Q: The target is a chromophore lyase CpcS/CpeS homolog from Compsopogonaceae.

Target sequence: MMNIKDFFKLSEGSWICQKTFYNLSNYKYTSFKDTICIKKLESINHLLNIEQNIIGESLIYEYQWKNFKKEPIIIIWNKNSLYSYQKNNGNLVKAKQFIISSNRINILLEQNNLKIEESIFFPTANLRLSTTIVKNQLECLFISFSSEIKLN

Starting minibinder: EKISYEEFKKQYDILADLLEKNPTPEVIDEAKNLARKFALTLSDRELTDEEEIDLHIFNTQIHKGIPKYKVLEALN

Predicted complex (target, then binder):
Amino acid sequence: MMNIKDFFKLSEGSWICQKTFYNLSNYKYTSFKDTICIKKLESINHLLNIEQNIIGESLIYEYQWKNFKKEPIIIIWNKNSLYSYQKNNGNLVKAKQFIISSNRINILLEQNNLKIEESIFFPTANLRLSTTIVKNQLECLFISFSSEIKLN
Amino acid sequence: EKISYEEFKKQYDILADLLEKNPTPEVIDEAKNLARKFALTLSDRELTDEEEIDLHIFNTQIHKGIPKYKVLEALN
Repeated sequence: MMNIKDFFKLSEGSWICQKTFYNLSNYKYTSFKDTICIKKLESINHLLNIEQNIIGESLIYEYQWKNFKKEPIIIIWNKNSLYSYQKNNGNLVKAKQFIISSNRINILLEQNNLKIEESIFFPTANLRLSTTIVKNQLECLFISFSSEIKLN
Repeated sequence: EKISYEEFKKQYDILADLLEKNPTPEVIDEAKNLARKFALTLSDRELTDEEEIDLHIFNTQIHKGIPKYKVLEALN
């Protein structure tokens, strides 16, 4: 059974990815190939504007795309809770739910009347498959696929 | 516009073959629409591991980002 620490450890490293976004209202899509570097951070000090909400020991991981996003996404595990943080806008989102199974994690985030459901699946240690569904109260708005292959 | 995995697989087999041999804009558009229709099913049920792997491989074929053989190598 994979735990959250094992999940982060399995994710560490560099991955070549192909990411595709489908807009379900207008049938348009965006697709690109990129590299994601996922690494552990030793300190929360650079996250001072979220310090009031995050107390105690944390596991902190940085997700950095080479081209897609200029700023990384910071994933924080603290007191049995999972958070997503973006430095440039101060946006901190606590996962409403997460479920870990043998080779998969399912995450539910809610923000601005949107539900964001993400599934991350490792068929092997070298293949990471991510599927994201974004819904509002009425309908599914976007679906995203990311197929990621370990470089190292 | 949801479809069953059986219907998805049937159409996928035809379109995947065409994508490898002669990926016209029309074939690519049909494949994108198929992927979208099946992806809507994700909101209603969990996919098996095999179903999810197939969907991701099909999606990489549509967008020609990561070659299929590299995904298959990583799968082993």

A: All structures and binding changes here are computed predictions, not experimental observations.

Q: In the first round, is I62V bad news for binding?

A: No, it is predicted to be good news. Binder I62, on helix 3, only grazes target Y22, and valine makes no lasting contact, so the contacts do not explain the gain. I62V joins the baseline.

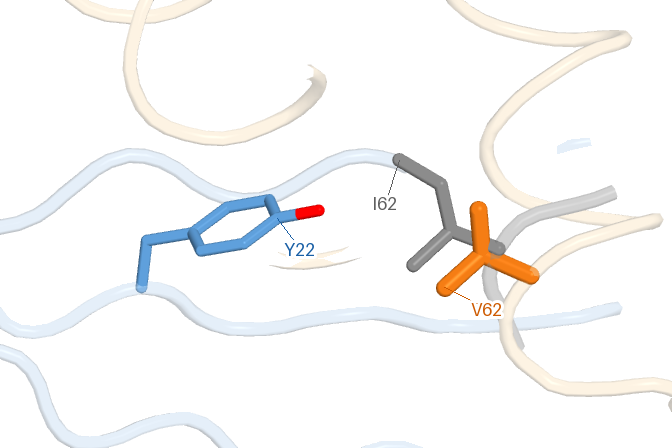
I62V beside target Y22, with the old side chain in gray, the new one in orange and target residues in blue. These views use one predicted model apiece and draw its polar contacts as dashes; the text follows the consensus of the predictions, so the two can differ.

Q: What does H56L do to affinity?

A: It lowers predicted affinity. Binder H56, on helix 3, rests against target L129 and F145 and hydrogen-bonds to T131 and S147. Leucine keeps that packing and reaches L127, but cannot form the bonds, and binder E52 also loses its bond to T131. These strand hydroxyls seem to need a polar partner, so H56 stays.

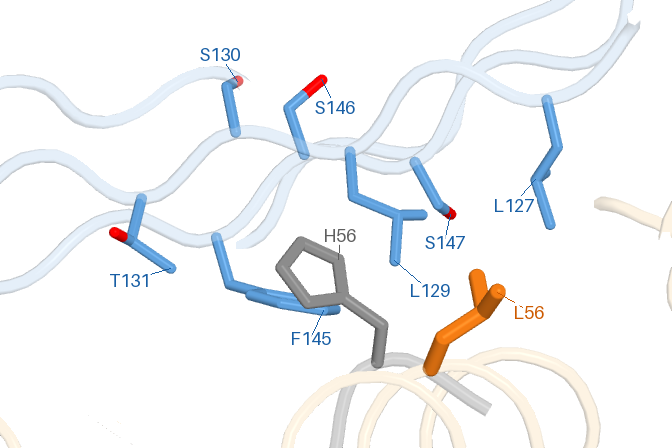
H56L among target L129, T131, F145 and S147.

Q: Characterise the effect of I66Y+L75A.

A: Unfavourable: modelled binding suffers. Near the end of helix 3, tyrosine keeps isoleucine's packing on target I16, C17, Q18 and I149 and adds backbone hydrogen bonds. Alanine, however, hardly reaches target P123 and L127, which leucine covers. The lost hydrophobic contact may outweigh the new bonds, though the mutations cannot be judged separately. Neither is kept.

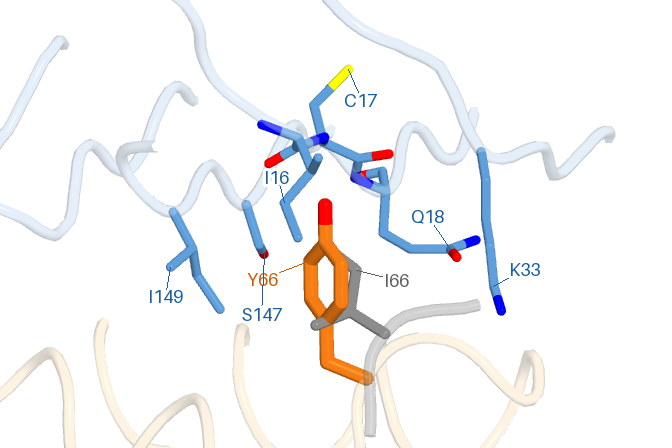
I66Y beside target I16, C17, Q18 and I149.

Q: Is L55V+A74G bad news?

A: Yes, predicted binding falls far below the baseline. Valine still meets target F145, while glycine keeps the backbone bond to target T124 but gives up alanine's packing on N126, L127 and I149. Binder A39 and L42 also slip off target F145 and I133. Both new residues are less suited to a helix, so either could contribute, and both are dropped.

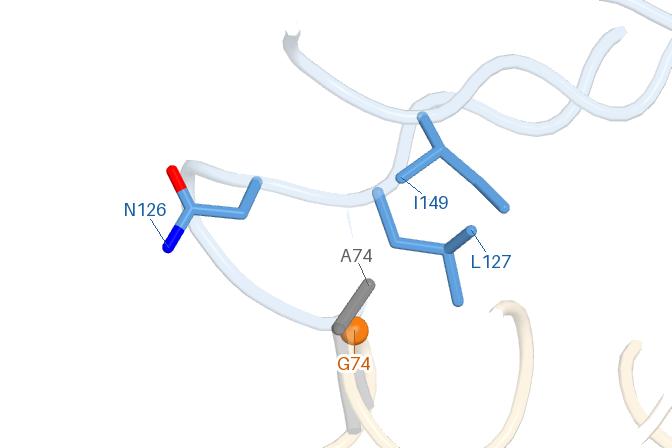
A74G near target N126, L127 and I149.

Q: What does R36F do to affinity?

A: Nothing meaningful; computed affinity holds about steady. On helix 2, arginine already lies against target Y22 and Y27. Phenylalanine adds L24 and Y29, while binder I66 loses target I149. This aromatic patch apparently accepts either a ring or arginine's long side chain, and the baseline keeps R36.

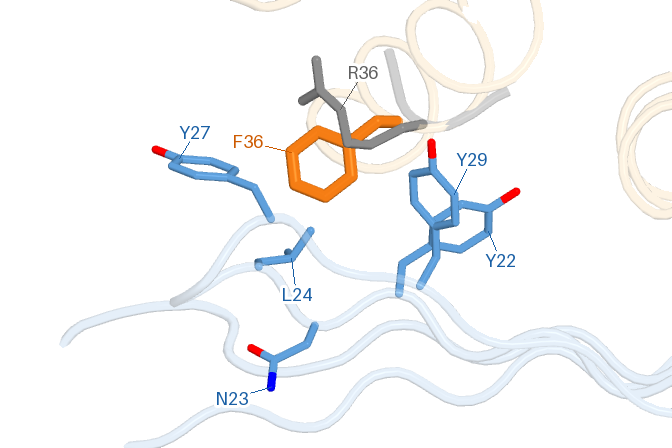
R36F among target Y22, L24, Y27 and Y29.

Q: How would you characterise L55D?

A: Strongly unfavourable in the prediction. Binder L55, on helix 3, sits against target F145, and with aspartate the binder has no reliable placement on the target. Burying a negative charge against a nonpolar ring is probably too costly. Leucine remains.

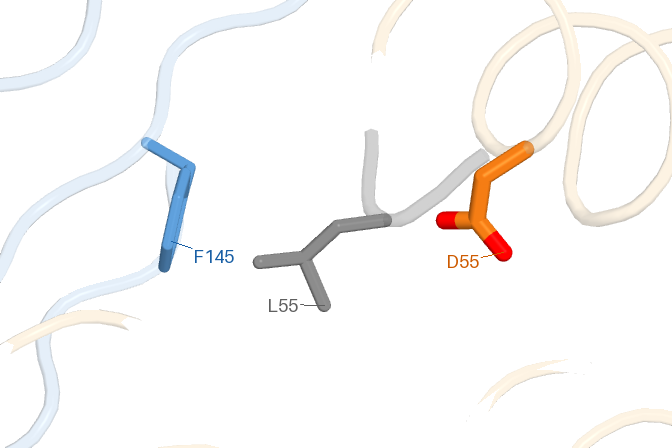
L55D beside target F145, with the variant laid onto the earlier design's pose.

Q: Is S43K+N59L bad news for binding?

A: No, it is very good news for predicted binding. On helix 2, lysine keeps serine's contact with target C140 and extends to L24. On helix 3, leucine trades asparagine's hydrogen bond to target Y22 for packing on T20 and F145. Binder A39 also gains target Y22, and binder H56 gains S146. Better nonpolar coverage is a plausible cause, but the credit belongs to the pair, and both enter the baseline.

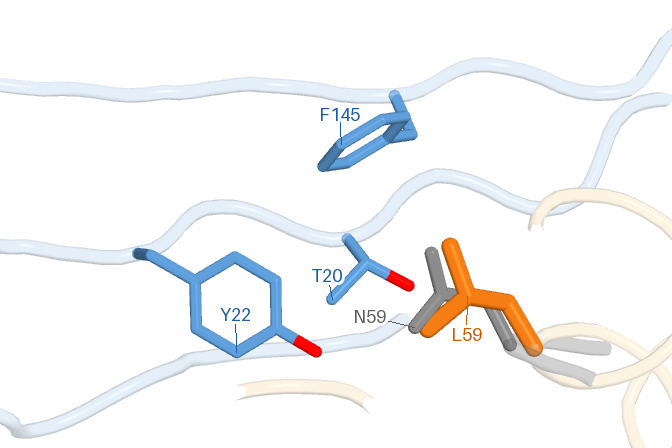
N59L among target T20, Y22 and F145.

Q: What does L59T+T60Y do to affinity?

A: It lowers predicted affinity sharply. Threonine at 59 touches target F145 but loses T20. Tyrosine at 60 keeps target Q18 and bonds to the backbone of S147, yet binder E52 and H56 both lose their hydrogen bonds to target T131. A shorter residue beside a bulkier one may unseat helix 3. The pair is discarded.

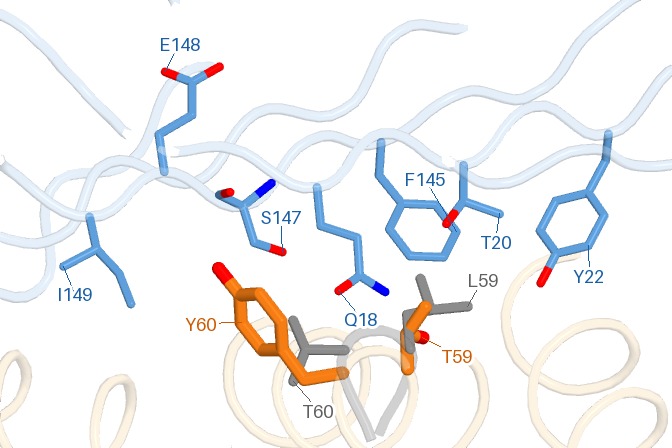
L59T+T60Y near target Q18, T20, F145 and S147.

Q: Characterise L59V on its own.

A: Unfavourable: expected binding weakens. Valine holds target T20 but loses F145, and the contacts that binder A39, K43 and H56 gained with S43K+N59L disappear. A new hydrogen bond from binder H63 to target Y22 does not compensate. Like threonine, valine seems too short to span T20 and F145, so L59 stays.

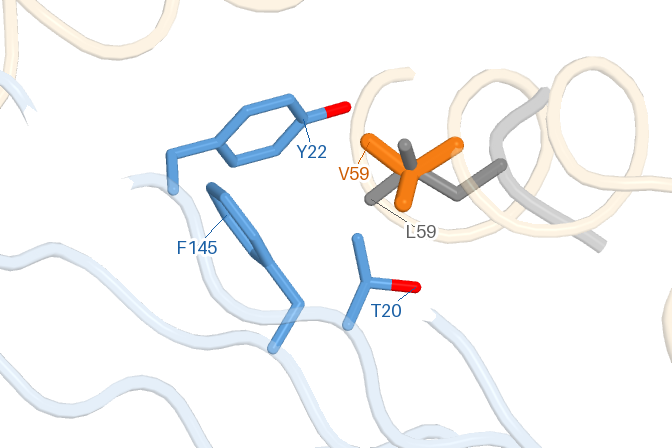
L59V among target T20, Y22 and F145.

Q: Is I53E bad news?

A: Yes, very bad news in the prediction. Binder I53, on helix 3, covers target F121 and P123, and with glutamate no dependable bound arrangement emerges. Those nonpolar rings offer nothing to offset a charge, which likely explains the loss. Isoleucine is retained.

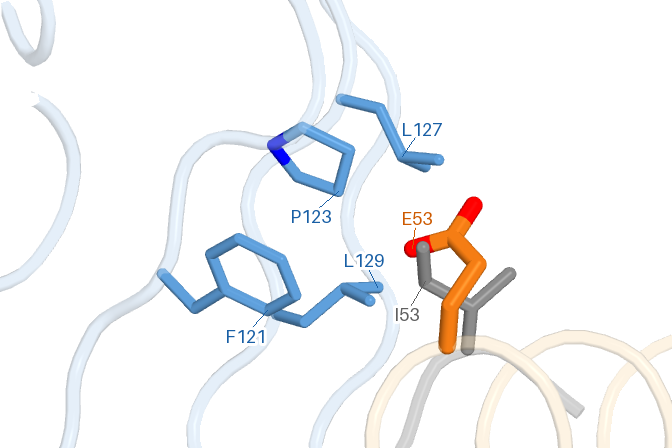
I53E near target F121 and P123, with the variant laid onto the earlier design's pose.

Q: What does T60V+P67V do to affinity?

A: It raises predicted affinity. Valine at 60 lies against target Q18 as threonine does, and neither residue at 67 holds a contact. Elsewhere, binder L59 and the backbone of K32 engage target Y22, and binder H63 reaches Q18, while binder K32, A39 and K43 give up target Y29, Y22 and L24, respectively. Removing a proline may let helix 3 settle differently, but the contacts single out no cause. Both mutations join the baseline.

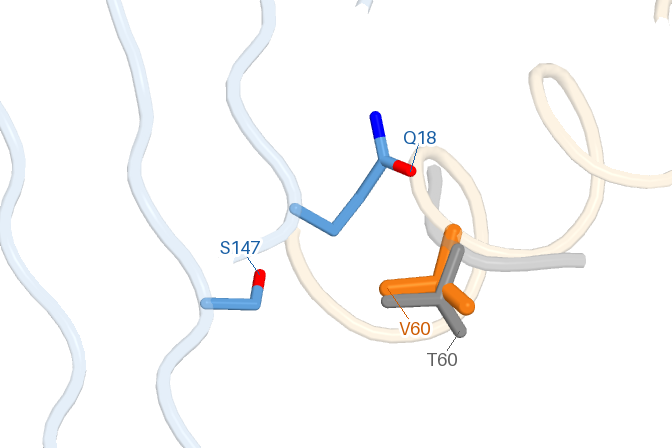
T60V near target Q18 and S147.

Q: Characterise the effect of A39I+L40F.

A: Very unfavourable: modelled binding drops steeply. Both helix 2 residues touch more of the target, isoleucine adding I143 to F145 and phenylalanine adding Y27 to L24. But binder K32 and L59 lose target Y22, and binder L42 loses T131, as binder L59 and V62 pick up Y29. The extra bulk may shift the helices out of their fit. Neither mutation is kept.

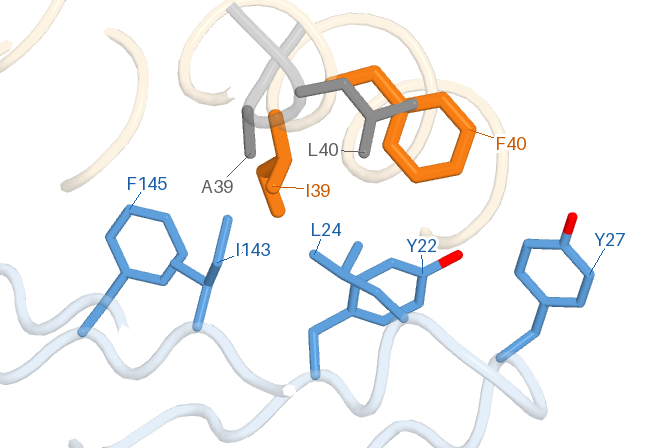
A39I+L40F among target L24, Y27, I143 and F145.

Q: Is H56T+H63Q bad news for binding?

A: Yes, the predicted loss is large, and the binder's position becomes uncertain. In the baseline, binder H56 bonds to target T131 and S147, while binder H63, further along helix 3, bonds to target S31 and packs against Q18 and F32. The replacements are polar but lack histidine's ring, so polarity alone seems insufficient at one or both sites. Both histidines stay.

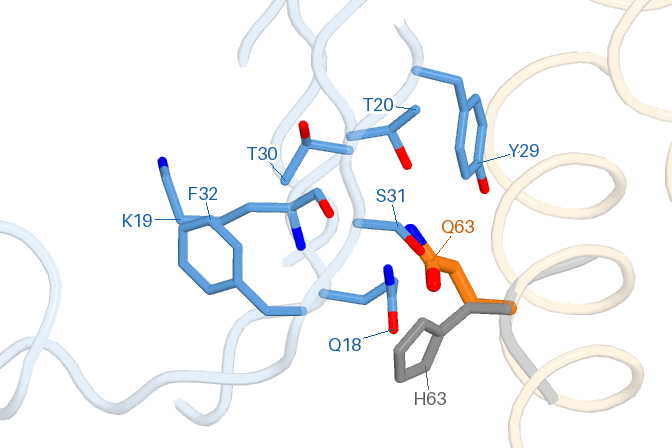
H63Q near target Q18, S31 and F32, with the variant laid onto the earlier design's pose.

Q: What does D49F+V62L do to affinity?

A: It lowers computed affinity greatly. Binder D49, early in helix 3, forms a salt bridge with target R104 and touches F121. Phenylalanine instead turns up at target T20, Y22 and Y29, while position 62 moves from the edge of Y29 to the edge of P123. This suggests the binder docks in a different orientation, perhaps because the salt bridge is gone, though V62L may contribute. The baseline stands.

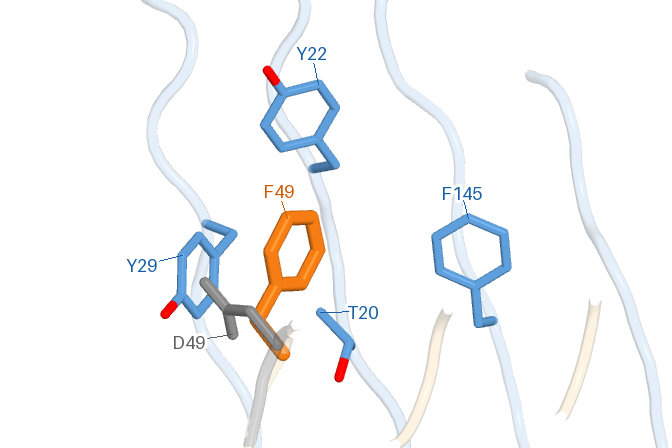
D49F near target T20, Y22 and Y29, with the old binder laid onto the new pose.

Q: How would you characterise E1Y+L55S?

A: Strongly unfavourable, with no trustworthy pose predicted. Binder E1, at the chain's tip, merely brushes target Y27, whereas binder L55 packs against target F145. A small, polar serine is the likelier culprit, given the result with L55D, but its effect is not isolated. Both are set aside.

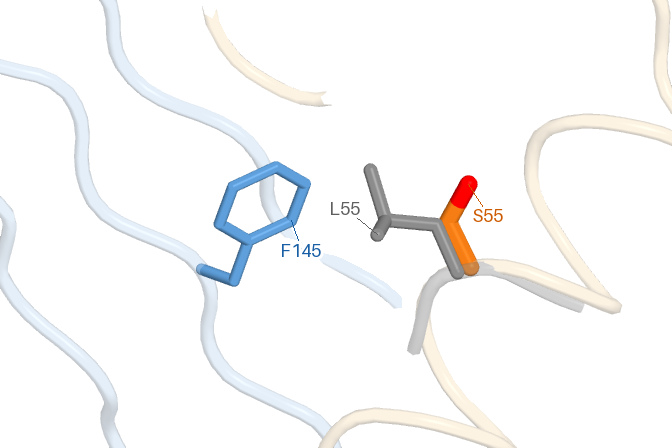
L55S beside target F145.

Q: Is R36Q+L42E bad news?

A: Yes, predicted binding is far weaker. On helix 2, glutamine keeps target Y22 but loses L24 and Y27. Glutamate keeps target T131 and I133 but loses F145, and binder H56 no longer bonds to T131. Reduced coverage of the aromatic patch and a charge beside nonpolar residues could each hurt. Neither is carried forward.

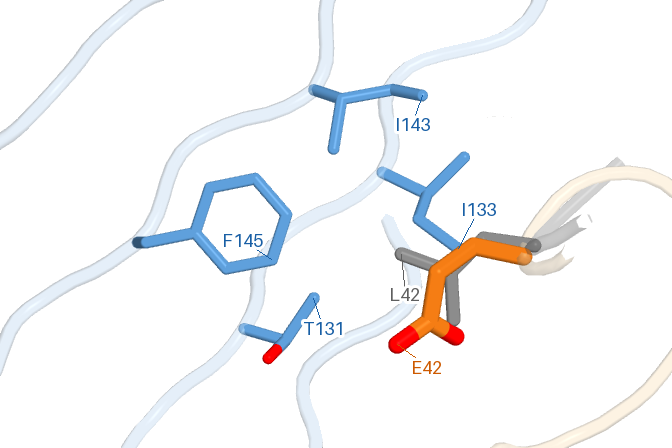
L42E among target T131, I133 and F145.

Q: Which design is best overall?

A: The one carrying S43K+N59L+T60V+I62V+P67V. It is predicted to bind far better than the start, with a confidently modelled interface.

Final sequence: EKISYEEFKKQYDILADLLEKNPTPEVIDEAKNLARKFALTLKDRELTDEEEIDLHIFLVQVHKGIVKYKVLEALN

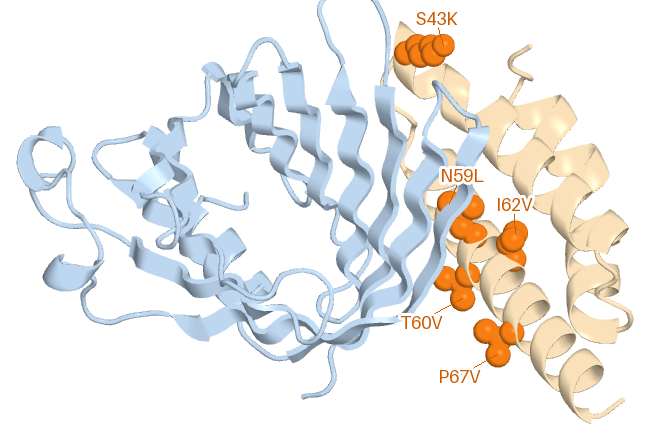
The final complex, with the target in pale blue, the binder in pale orange and side chains that differ from the start as orange spheres.

Q: What does this target want from a binder?

A: The predictions favor helices 2 and 3 lying across the target's strands, with nonpolar side chains around target F145: leucines at binder 42, 55 and 59, and a small alanine at 39. Binder I53 covers target F121 and P123. On the target's Y22, L24 and Y27 patch, arginine or phenylalanine serves at binder 36, with L40 alongside.

The favored polar anchors are binder D49 and E52 opposite target R104, binder H56 bonding to target T131 and S147, and binder H63 bonding to target S31. Valine is favored at binder 62, while K43, V60 and V67 have support only as parts of pairs.

The predictions argue against acidic residues at binder 53 or 55, shorter side chains at 59 and leucine at 56. Less certainly, because these mutations come in pairs, they discourage extra bulk at 39, 40 or 60, a charge at 42, and removal of the acid at 49. Added contacts are not enough in themselves, particularly when they come at the expense of existing hydrogen bonds or packing.